# Nanobody swaps against a DeoR-type helix-turn-helix domain

The target is an HTH deoR-type domain-containing protein from the Parcubacteria group. Helix-turn-helix domains of this type are best known as DNA-binding parts of bacterial regulators. The binder is a nanobody.

Target sequence: MPAPEPPQAATSAPAIPAPASTSSPQATHAARDLLVKARATIQDRKHKKLEKILEALTVKGKITNDEVEKLLHVSDATATRYLSALEKEGKIQQVGRTGKAVEYTRI

Starting nanobody sequence: QVQLVESGGGLVQAGDSLRLSCAASGRTSSILYMGWFRQAPGKERERVASITISDGSTDYADSVKGRFTISRDNAKRTLYLQMNTLKPEDTAVYYCAANDDTAKVYWGQGTQVTVSS

Here is the predicted structure of the unmutated complex.
């Protein structure tokens, strides 16, 4: 979650960084709004990536970790997390191996 | 929006070959994967073959490996399924499918393939 730096800035105080100490209600509200927007963006990106895996499975049929890495441009660890998440949601299942790679298909 | 129109189905005898075509129109540049599916009466629709647009890699259902070949003509935006050594169990309505980069899947209307013994 991107955390804001303390709000920069902001007052006629010397050009010393304001702090968190200048929390007016409006400033606190604005900081909260930014955090909410950042979280929504992160969740939207994740949902889009998970949907790409599911759509690939709908038409492509089977997919491996390596293919998810290529499809989404993510690390092995991230691909594994995404596949595990879809498996826990009951949206995909393991259906065999090709070589050493586990293959997944859409339920 | 993508539109898919299949053609090339018909009645053939066991052992015959047939080539299906799927013409894609609309915003086809966003398509990531295309494939062929089939549905026999009383059965669920099953995937037959698929192709990844970016690198041309393919995958086939076990029941058609060695007999069917999926291919694509980028210039004409047409997907093909070459079906050789047809068997009565290949009888089905065949559908073209594609998905785009927004996680949407598009389906054609289907073309009937009937293989008599």
């Amino acid at each position: 979650m991107p955390a804001p730096e303390p709000p920069q800035a902001a007052t006629s105080a010397p050009a010393i960084p304001a702090p968190a100490s200048t929390s007016s209600p409006q400033a606190t509200h604005a900081a909260r709004d930014l955090l909410v927007k950042a979280r929504a963006t992160i969740q939207d990106r994740k949902h889009k990536k998970l949907e790409k895996i599911l759509e690939a499975l709908t038409v492509k049929g089977k997919i491996t970790n390596d293919e998810v890495e290529k499809l989404l441009h993510v690390s092995d660890a991230t691909a594994t997390r995404y596949l595990s998440a879809l498996e826990k949601e009951g949206k995909i299942q393991q259906v065999g191996r090709t070589g050493k790679a586990v293959e997944y298909t859409r339920i | 929006q993508v539109q898919l129109v299949e053609s090339g189905g018909g009645l053939v005898q066991a052992g015959d070959s047939l080539r299906l075509s799927c013409a894609a129109s609309g915003r086809t540049s966003s398509i990531l994967y295309m494939g062929w599916f089939r549905q026999a009466p009383g059965k669920e629709r099953e995937r037959v073959a698929s192709i990844t647009i970016s690198d041309g890699s393919t995958d086939y259902a076990d029941s058609v490996k060695g007999r069917f070949t999926i291919s694509r003509d980028n210039a004409k935006r047409t997907l093909y399924l070459q079906m050789n050594t047809l068997k009565p169990e290949d009888t089905a309505v065949y559908y073209c499918a594609a998905n785009d980069d927004t996680a949407k899947v598009y389906w054609g209307q289907g073309t009937q393939v009937t293989v008599s013994s």

The site combines helical residues (Lys52, Glu55, Ala56, Thr58, Val59, Lys60 and Leu71) with a loop formed by Gly61, Lys62 and Ile63. It is a small greasy patch with lysines around it and one acidic residue, Glu55.

In the starting model, the binder's Tyr33 in CDR1 lay against target Ala56, Val59, Lys60 and Leu71. Framework Phe37 covered Val59, and framework Arg47 sat on Lys60 and Gly61 while hydrogen bonding to the backbone of Lys60. Ser50 in CDR2 made a hydrogen bond to that same backbone. From CDR3, Asn99 met Glu55 and Val59, Ala103 met Glu55, and Val105 met Thr58.

Everything here is modelled: the structures are predictions, and each effect on binding comes from a computed score of the interface, not from a lab measurement. Each variant is compared with the template, meaning the best design so far. Favored swaps stay in the template; all others are undone.

## Val105Thr

This swap was in CDR3, where the binder's Val105 rested against target Thr58. Threonine is close to valine in size but carries a hydroxyl.

The calculation favored the swap, so Thr105 joined the template. The new side chain was modelled in contact with Glu55, with a hydrogen bond to it. A polar group beside an acidic residue probably suits this spot better than a purely greasy one.

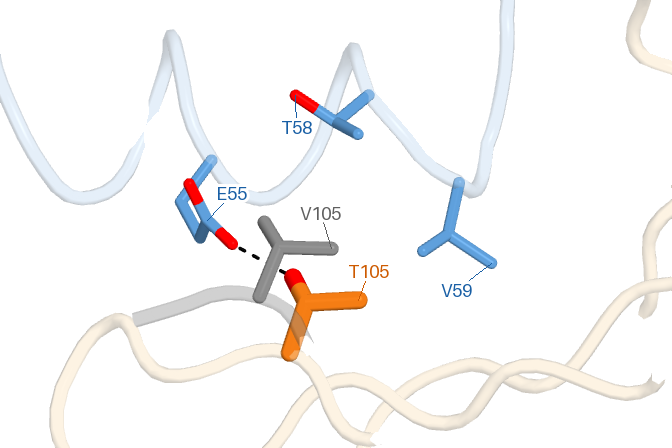
Close-up of Val105Thr, with the old side chain in gray, the new one in orange and target residues Glu55, Thr58 and Val59 in blue. The close-ups each come from a single predicted structure, whose polar contacts are dashed; the text counts only contacts that most of the models share.

## Tyr33Met

Tyr33 in CDR1 touched target Ala56, Val59 and Lys60. Methionine is also large and greasy, but it is flexible and has neither ring nor hydroxyl.

This variant was strongly disfavored by the calculation. The model no longer placed the binder with confidence, so no new contacts can be read. Losing the aromatic ring is a likely part of the cost.

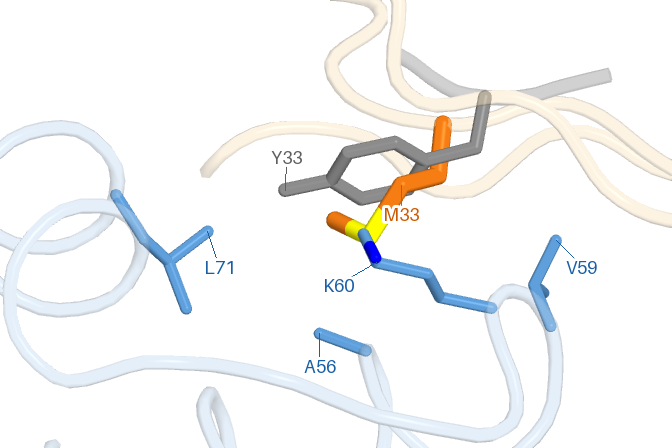
Close-up of Tyr33Met near target residues Ala56, Val59, Lys60 and Leu71.

## Asn99Asp

In CDR3, Asn99 sat against target Val59. Aspartate has nearly the same size and shape but brings a negative charge.

The calculation strongly disfavored it, and the predicted placement became unreliable. A charge next to greasy Val59, with acidic Glu55 close by, is a plausible reason.

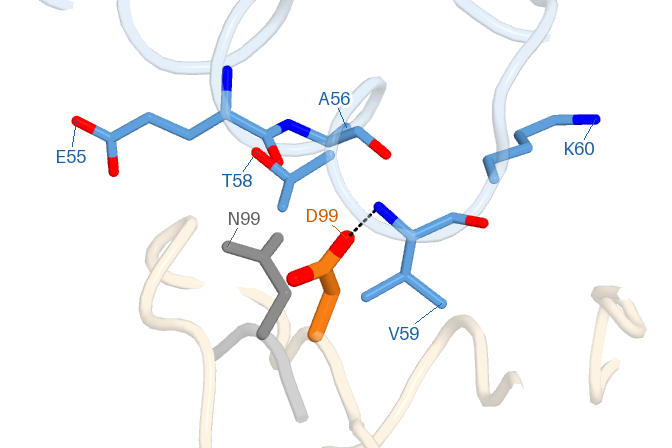
Close-up of Asn99Asp near target residues Glu55, Ala56, Thr58, Val59 and Lys60.

## Met34Phe and Ser50Ile

Two swaps came together here. Met34 in CDR1 only grazed target Val59, while Ser50 in CDR2 contacted Lys60 and hydrogen bonded to its backbone.

The pair was strongly disfavored, with no trustworthy pose. Isoleucine cannot make the serine's side-chain hydrogen bond, which may have contributed, but the test does not separate the two swaps.

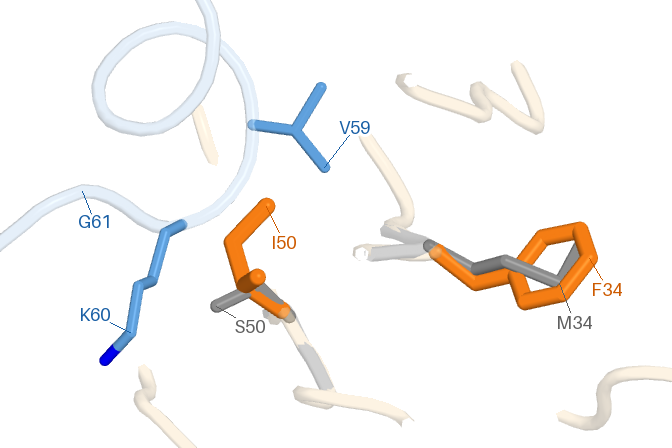
Close-up of Met34Phe and Ser50Ile, laid onto the earlier design's pose, near target residues Val59, Lys60 and Gly61.

## Tyr33Phe

This variant returned to Tyr33, still set against target Ala56, Val59 and Lys60. Phenylalanine keeps the ring and drops only the hydroxyl.

The calculation disfavored it, though less severely than Tyr33Met. Phe33 kept all three contacts and added Leu71, so the contacts do not account for the loss. The missing hydroxyl is the only chemical difference, which suggests that some polarity helps here.

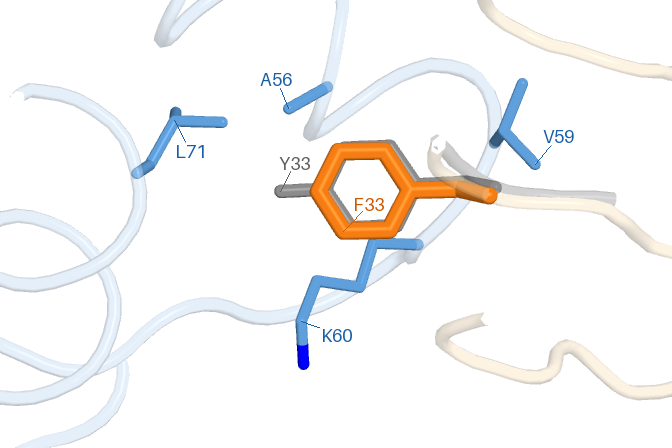
Close-up of Tyr33Phe near target residues Ala56, Val59, Lys60 and Leu71.

## Leu32Thr and Asp59Gly

Leu32 in CDR1 brushed target Leu71, and Asp59 in CDR2 lightly touched Lys60 and Lys62. The variant made the first more polar and removed the second's side chain.

It was strongly disfavored, and the binder's position could no longer be predicted with confidence. Removing a negative charge near two lysines probably did not help, but the blame cannot be divided between the swaps.

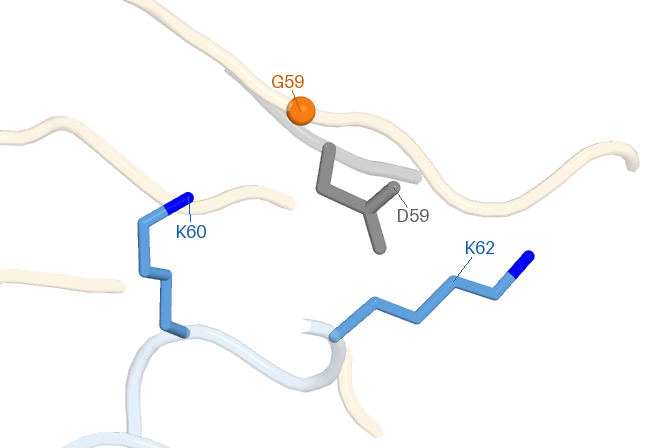
Close-up of Asp59Gly near target residues Lys60 and Lys62.

## Tyr33Gln and Met34Ile

Tyr33 was again the residue on target Ala56, Val59 and Lys60, and neighboring Met34 skimmed Val59. Glutamine is polar but not aromatic; isoleucine is greasy and branched.

The calculation strongly disfavored the pair. Even so, Gln33 kept the same three contacts, Ile34 still skimmed Val59, and Ser50 gained a hydrogen bond to the backbone of Val59. Contacts alone do not explain the result; the lost ring may matter.

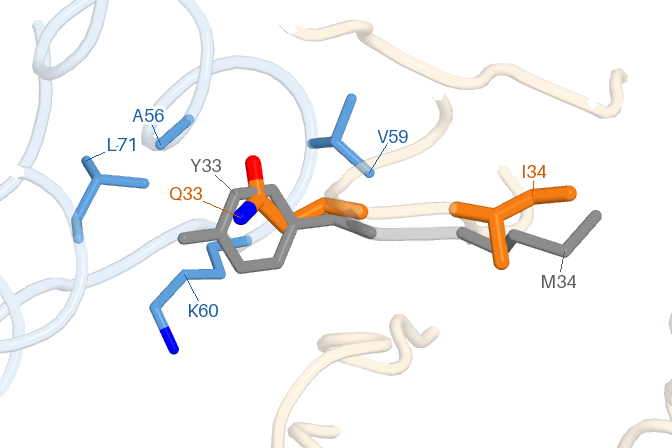
Close-up of Tyr33Gln and Met34Ile near target residues Ala56, Val59, Lys60 and Leu71.

## Gly35Gln

Gly35, at the end of CDR1, came just within reach of target Val59. Glutamine puts a long polar side chain where there had been none.

This was strongly disfavored, and the model lost its confident placement. Added bulk in a tight spot is the simplest inference.

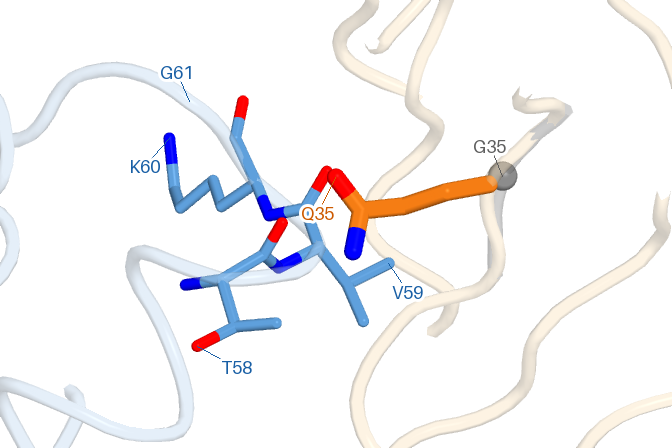
Close-up of Gly35Gln, laid onto the earlier design's pose, near target residues Thr58, Val59, Lys60 and Gly61.

## Ser50Ala and Thr52Met

Both swaps were in CDR2. Ser50 contacted target Lys60 and hydrogen bonded to its backbone, and Thr52 just reached Lys60.

The pair was strongly disfavored, leaving no dependable pose. Alanine is small like serine but lacks the hydroxyl needed for that hydrogen bond. Thr52Met may have added to the damage.

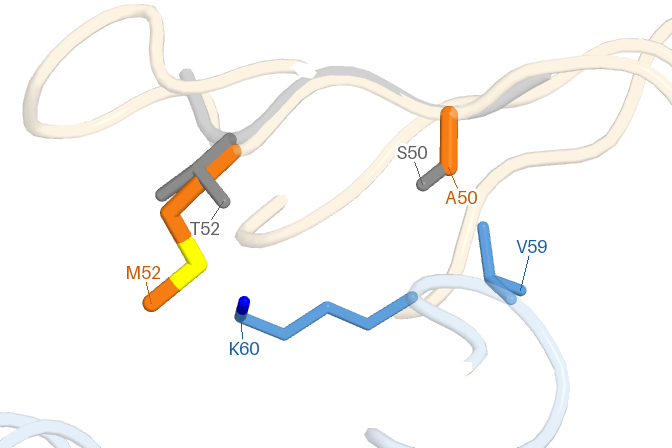
Close-up of Ser50Ala and Thr52Met, laid onto the earlier design's pose, near target residues Val59 and Lys60.

## Tyr33Trp and Ser50Val

Tyr33 covered target Ala56, Val59 and Lys60, while Ser50 held the backbone of Lys60. Tryptophan offers a larger aromatic side chain, and valine a greasy one.

The calculation strongly disfavored this variant, again without a confident pose. Valine cannot replace serine's hydrogen bond, and tryptophan may be too big, but neither effect was isolated.

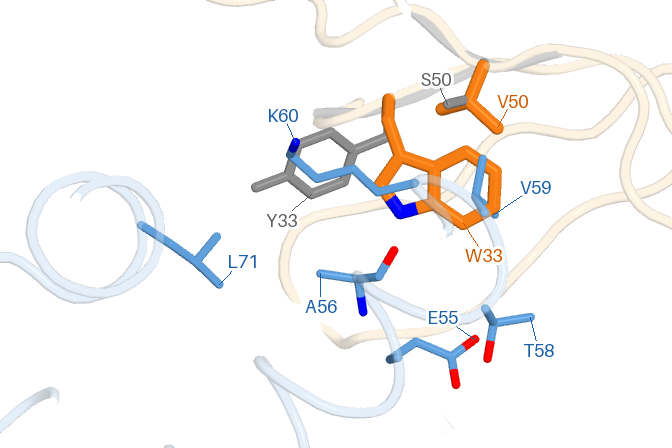
Close-up of Tyr33Trp and Ser50Val, laid onto the earlier design's pose, near target residues Glu55, Ala56, Thr58, Val59, Lys60 and Leu71.

## Met34Leu and Gly35Pro

These CDR1 neighbors both made only slight contact with target Val59. Leucine is a modest change from methionine; proline is much more rigid than glycine.

The pair was strongly disfavored, and its binding position became uncertain. Proline's stiffness may have disturbed the loop, though Met34Leu cannot be cleared.

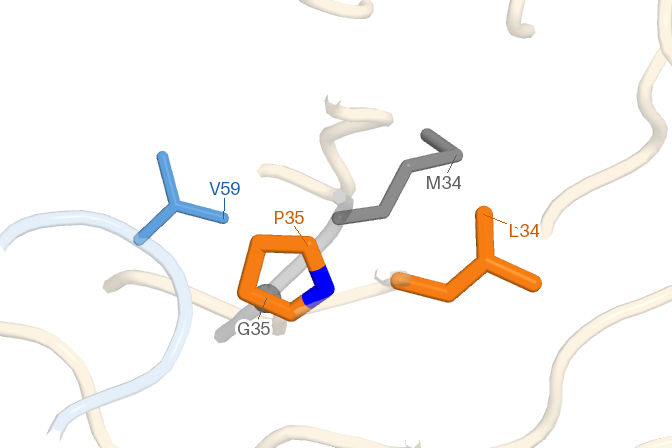
Close-up of Met34Leu and Gly35Pro near target residue Val59.

## Asp59Glu and Asn99Ile

Asp59 lightly touched target Lys60 and Lys62, and Asn99 lay on Val59. Glutamate keeps the charge on a longer side chain, while isoleucine turns position 99 greasy.

The calculation strongly disfavored the pair and gave no reliable pose. With no contacts to read and two swaps at once, the cause stays open.

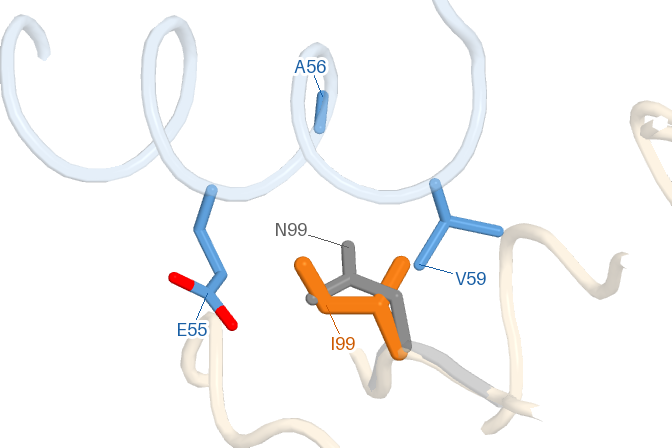
Close-up of Asn99Ile, laid onto the earlier design's pose, near target residues Glu55, Ala56 and Val59.

## Tyr33Leu

Tyr33 still sat on target Ala56, Val59 and Lys60. Leucine is greasy but has no ring and no hydroxyl.

Alone, this swap was strongly disfavored, and confidence in the pose disappeared. As with methionine, greasiness without an aromatic ring seems not to be enough.

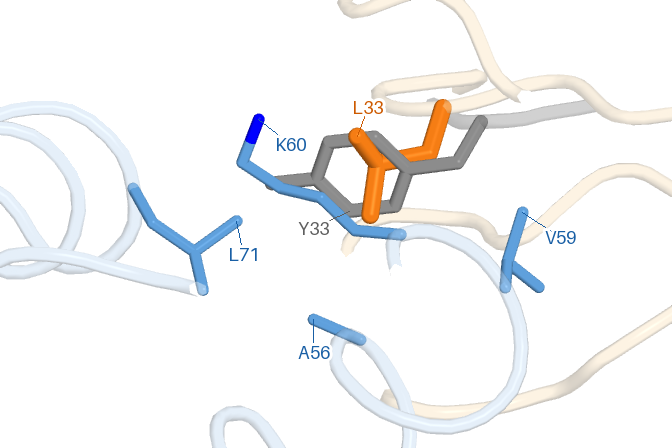
Close-up of Tyr33Leu near target residues Ala56, Val59, Lys60 and Leu71.

## Ser50Phe

Ser50 kept its contact with target Lys60 and its hydrogen bond to the Lys60 backbone. Phenylalanine is far larger and cannot make that bond through its side chain.

This single swap was strongly disfavored, with no confident placement. Both the extra size and the lost hydrogen bond are reasonable suspects.

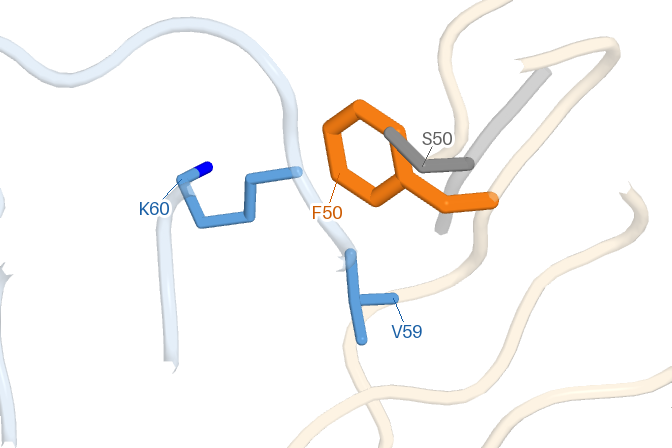
Close-up of Ser50Phe near target residues Val59 and Lys60.

## Asn99Phe

Asn99 in CDR3 was in contact with target Val59. Phenylalanine replaces a modest polar side chain with a large aromatic one.

The calculation favored it, and Phe99 entered the template. The ring was modelled against Glu55, Ala56, Val59 and Leu71, and Asp59 gained contact with Lys62. A broad aromatic side chain probably covers more of the greasy patch than asparagine could.

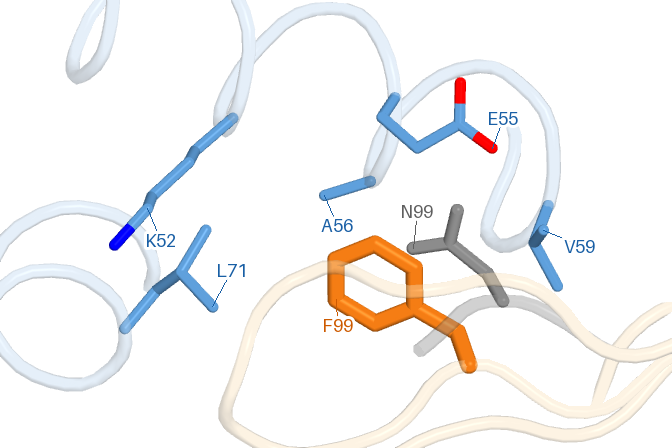
Close-up of Asn99Phe near target residues Lys52, Glu55, Ala56, Val59 and Leu71.

## Asp100Val and Thr102Ser

In CDR3, Asp100 had no lasting contact with the target, and Thr102 only brushed Lys52. The variant removed a charge at the first position and a methyl group at the second.

The pair was favored, so Val100 and Ser102 were carried forward together. Neither new residue held a lasting target contact, so the contacts do not explain the gain or show which swap mattered.

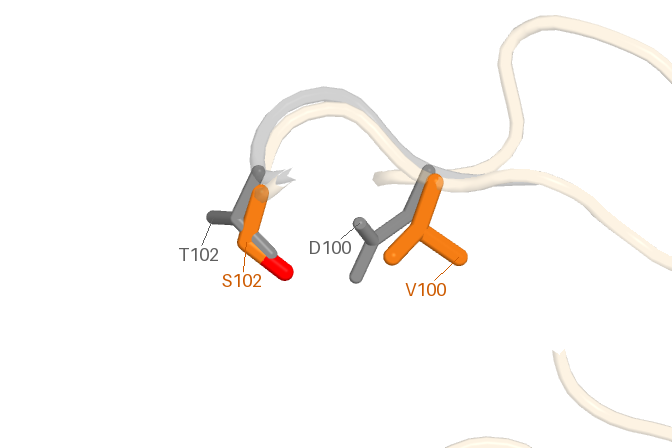
Close-up of Thr102Ser and Asp100Val, with no target residue close enough to be drawn.

## Tyr33Leu and Asp59Gln

In the updated template, Tyr33 touched target Ala56 and Lys60, and Asp59 formed a salt bridge with Lys62. Glutamine is polar but uncharged.

The calculation strongly disfavored the pair. Leu33 still met Ala56, Val59 and Lys60, while Gln59 touched Lys60 and hydrogen bonded to the backbone of Lys62. Other contacts appeared around Lys52, but Ser50 lost its contact with Lys60 and Phe99 its contact with Leu71. Losing the salt bridge and the aromatic ring may both have counted.

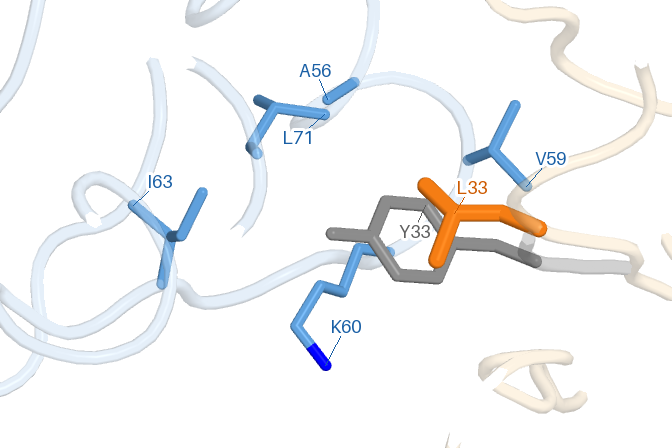
Close-up of Tyr33Leu near target residues Ala56, Val59, Lys60, Ile63 and Leu71.

## Leu32Ile and Met34Asp

Leu32 brushed target Leu71, and Met34 did the same to Val59. Isoleucine is a near match for leucine, whereas aspartate swaps a greasy side chain for a charged one.

The calculation favored the pair, and both swaps were kept. Ile32 and Asp34 touched the target as lightly as before. Elsewhere, Phe99 reached Lys52 and Asp101 made a backbone hydrogen bond to it, while Lys65 came near Lys62, a pairing of like charges. Those shifts accompany the gain, but do not show which swap produced it.

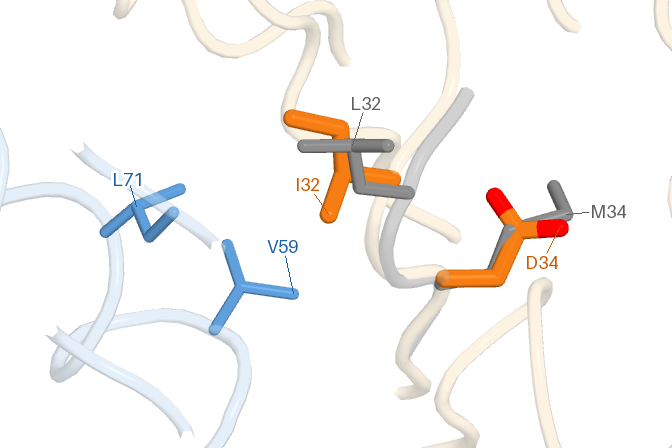
Close-up of Leu32Ile and Met34Asp near target residues Val59 and Leu71.

## The final design

The best design carried Leu32Ile, Met34Asp, Asn99Phe, Asp100Val, Thr102Ser and Val105Thr. The calculation strongly favored it over the starting nanobody, with a confidently predicted interface.

Final nanobody sequence: QVQLVESGGGLVQAGDSLRLSCAASGRTSSIIYDGWFRQAPGKERERVASITISDGSTDYADSVKGRFTISRDNAKRTLYLQMNTLKPEDTAVYYCAAFVDSAKTYWGQGTQVTVSS

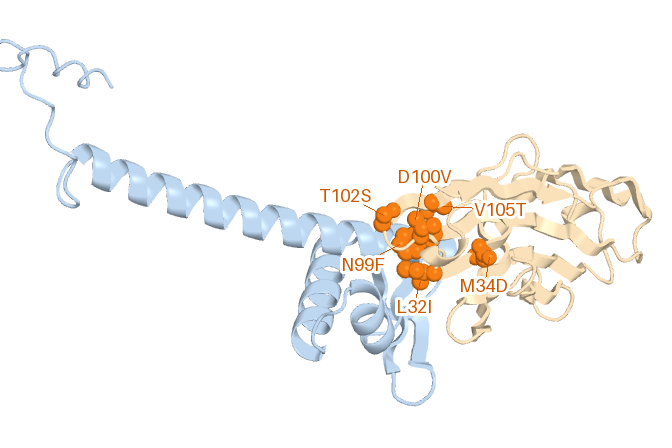
The whole final complex, with the target in pale blue, the binder in pale orange and the side chains that differ from the start as orange spheres.

## What this target wants from a binder

The predictions favor an aromatic side chain with a hydroxyl at position 33, against target Ala56 and Lys60. Phenylalanine was the mildest loss there; methionine and leucine each failed badly alone, and glutamine and tryptophan did so only in pairs.

At position 99, they favor a large aromatic side chain over the patch formed by Ala56, Val59 and Leu71. Aspartate is best avoided there; isoleucine was tested only alongside another swap. Position 105 favors a small hydroxyl-bearing residue that can hydrogen bond to Glu55.

Position 50 favors serine, small and able to hydrogen bond to the Lys60 backbone. Phenylalanine failed alone, and alanine, valine and isoleucine failed in pairs. Keeping glycine at position 35 also looks wise, since glutamine was strongly disfavored there.

An acidic residue at position 59 suits Lys62, and aspartate is the safest choice, although every replacement was tested with a second swap. The gains involving positions 32, 34, 100 and 102 also came in pairs, so they are best treated as combinations. Phe37 and Arg47 were never varied, so their contacts suggest a role without testing it. Overall, the predictions favor aromatic cover for the greasy center, precise polar contacts around it, and negative rather than positive charge facing the lysines.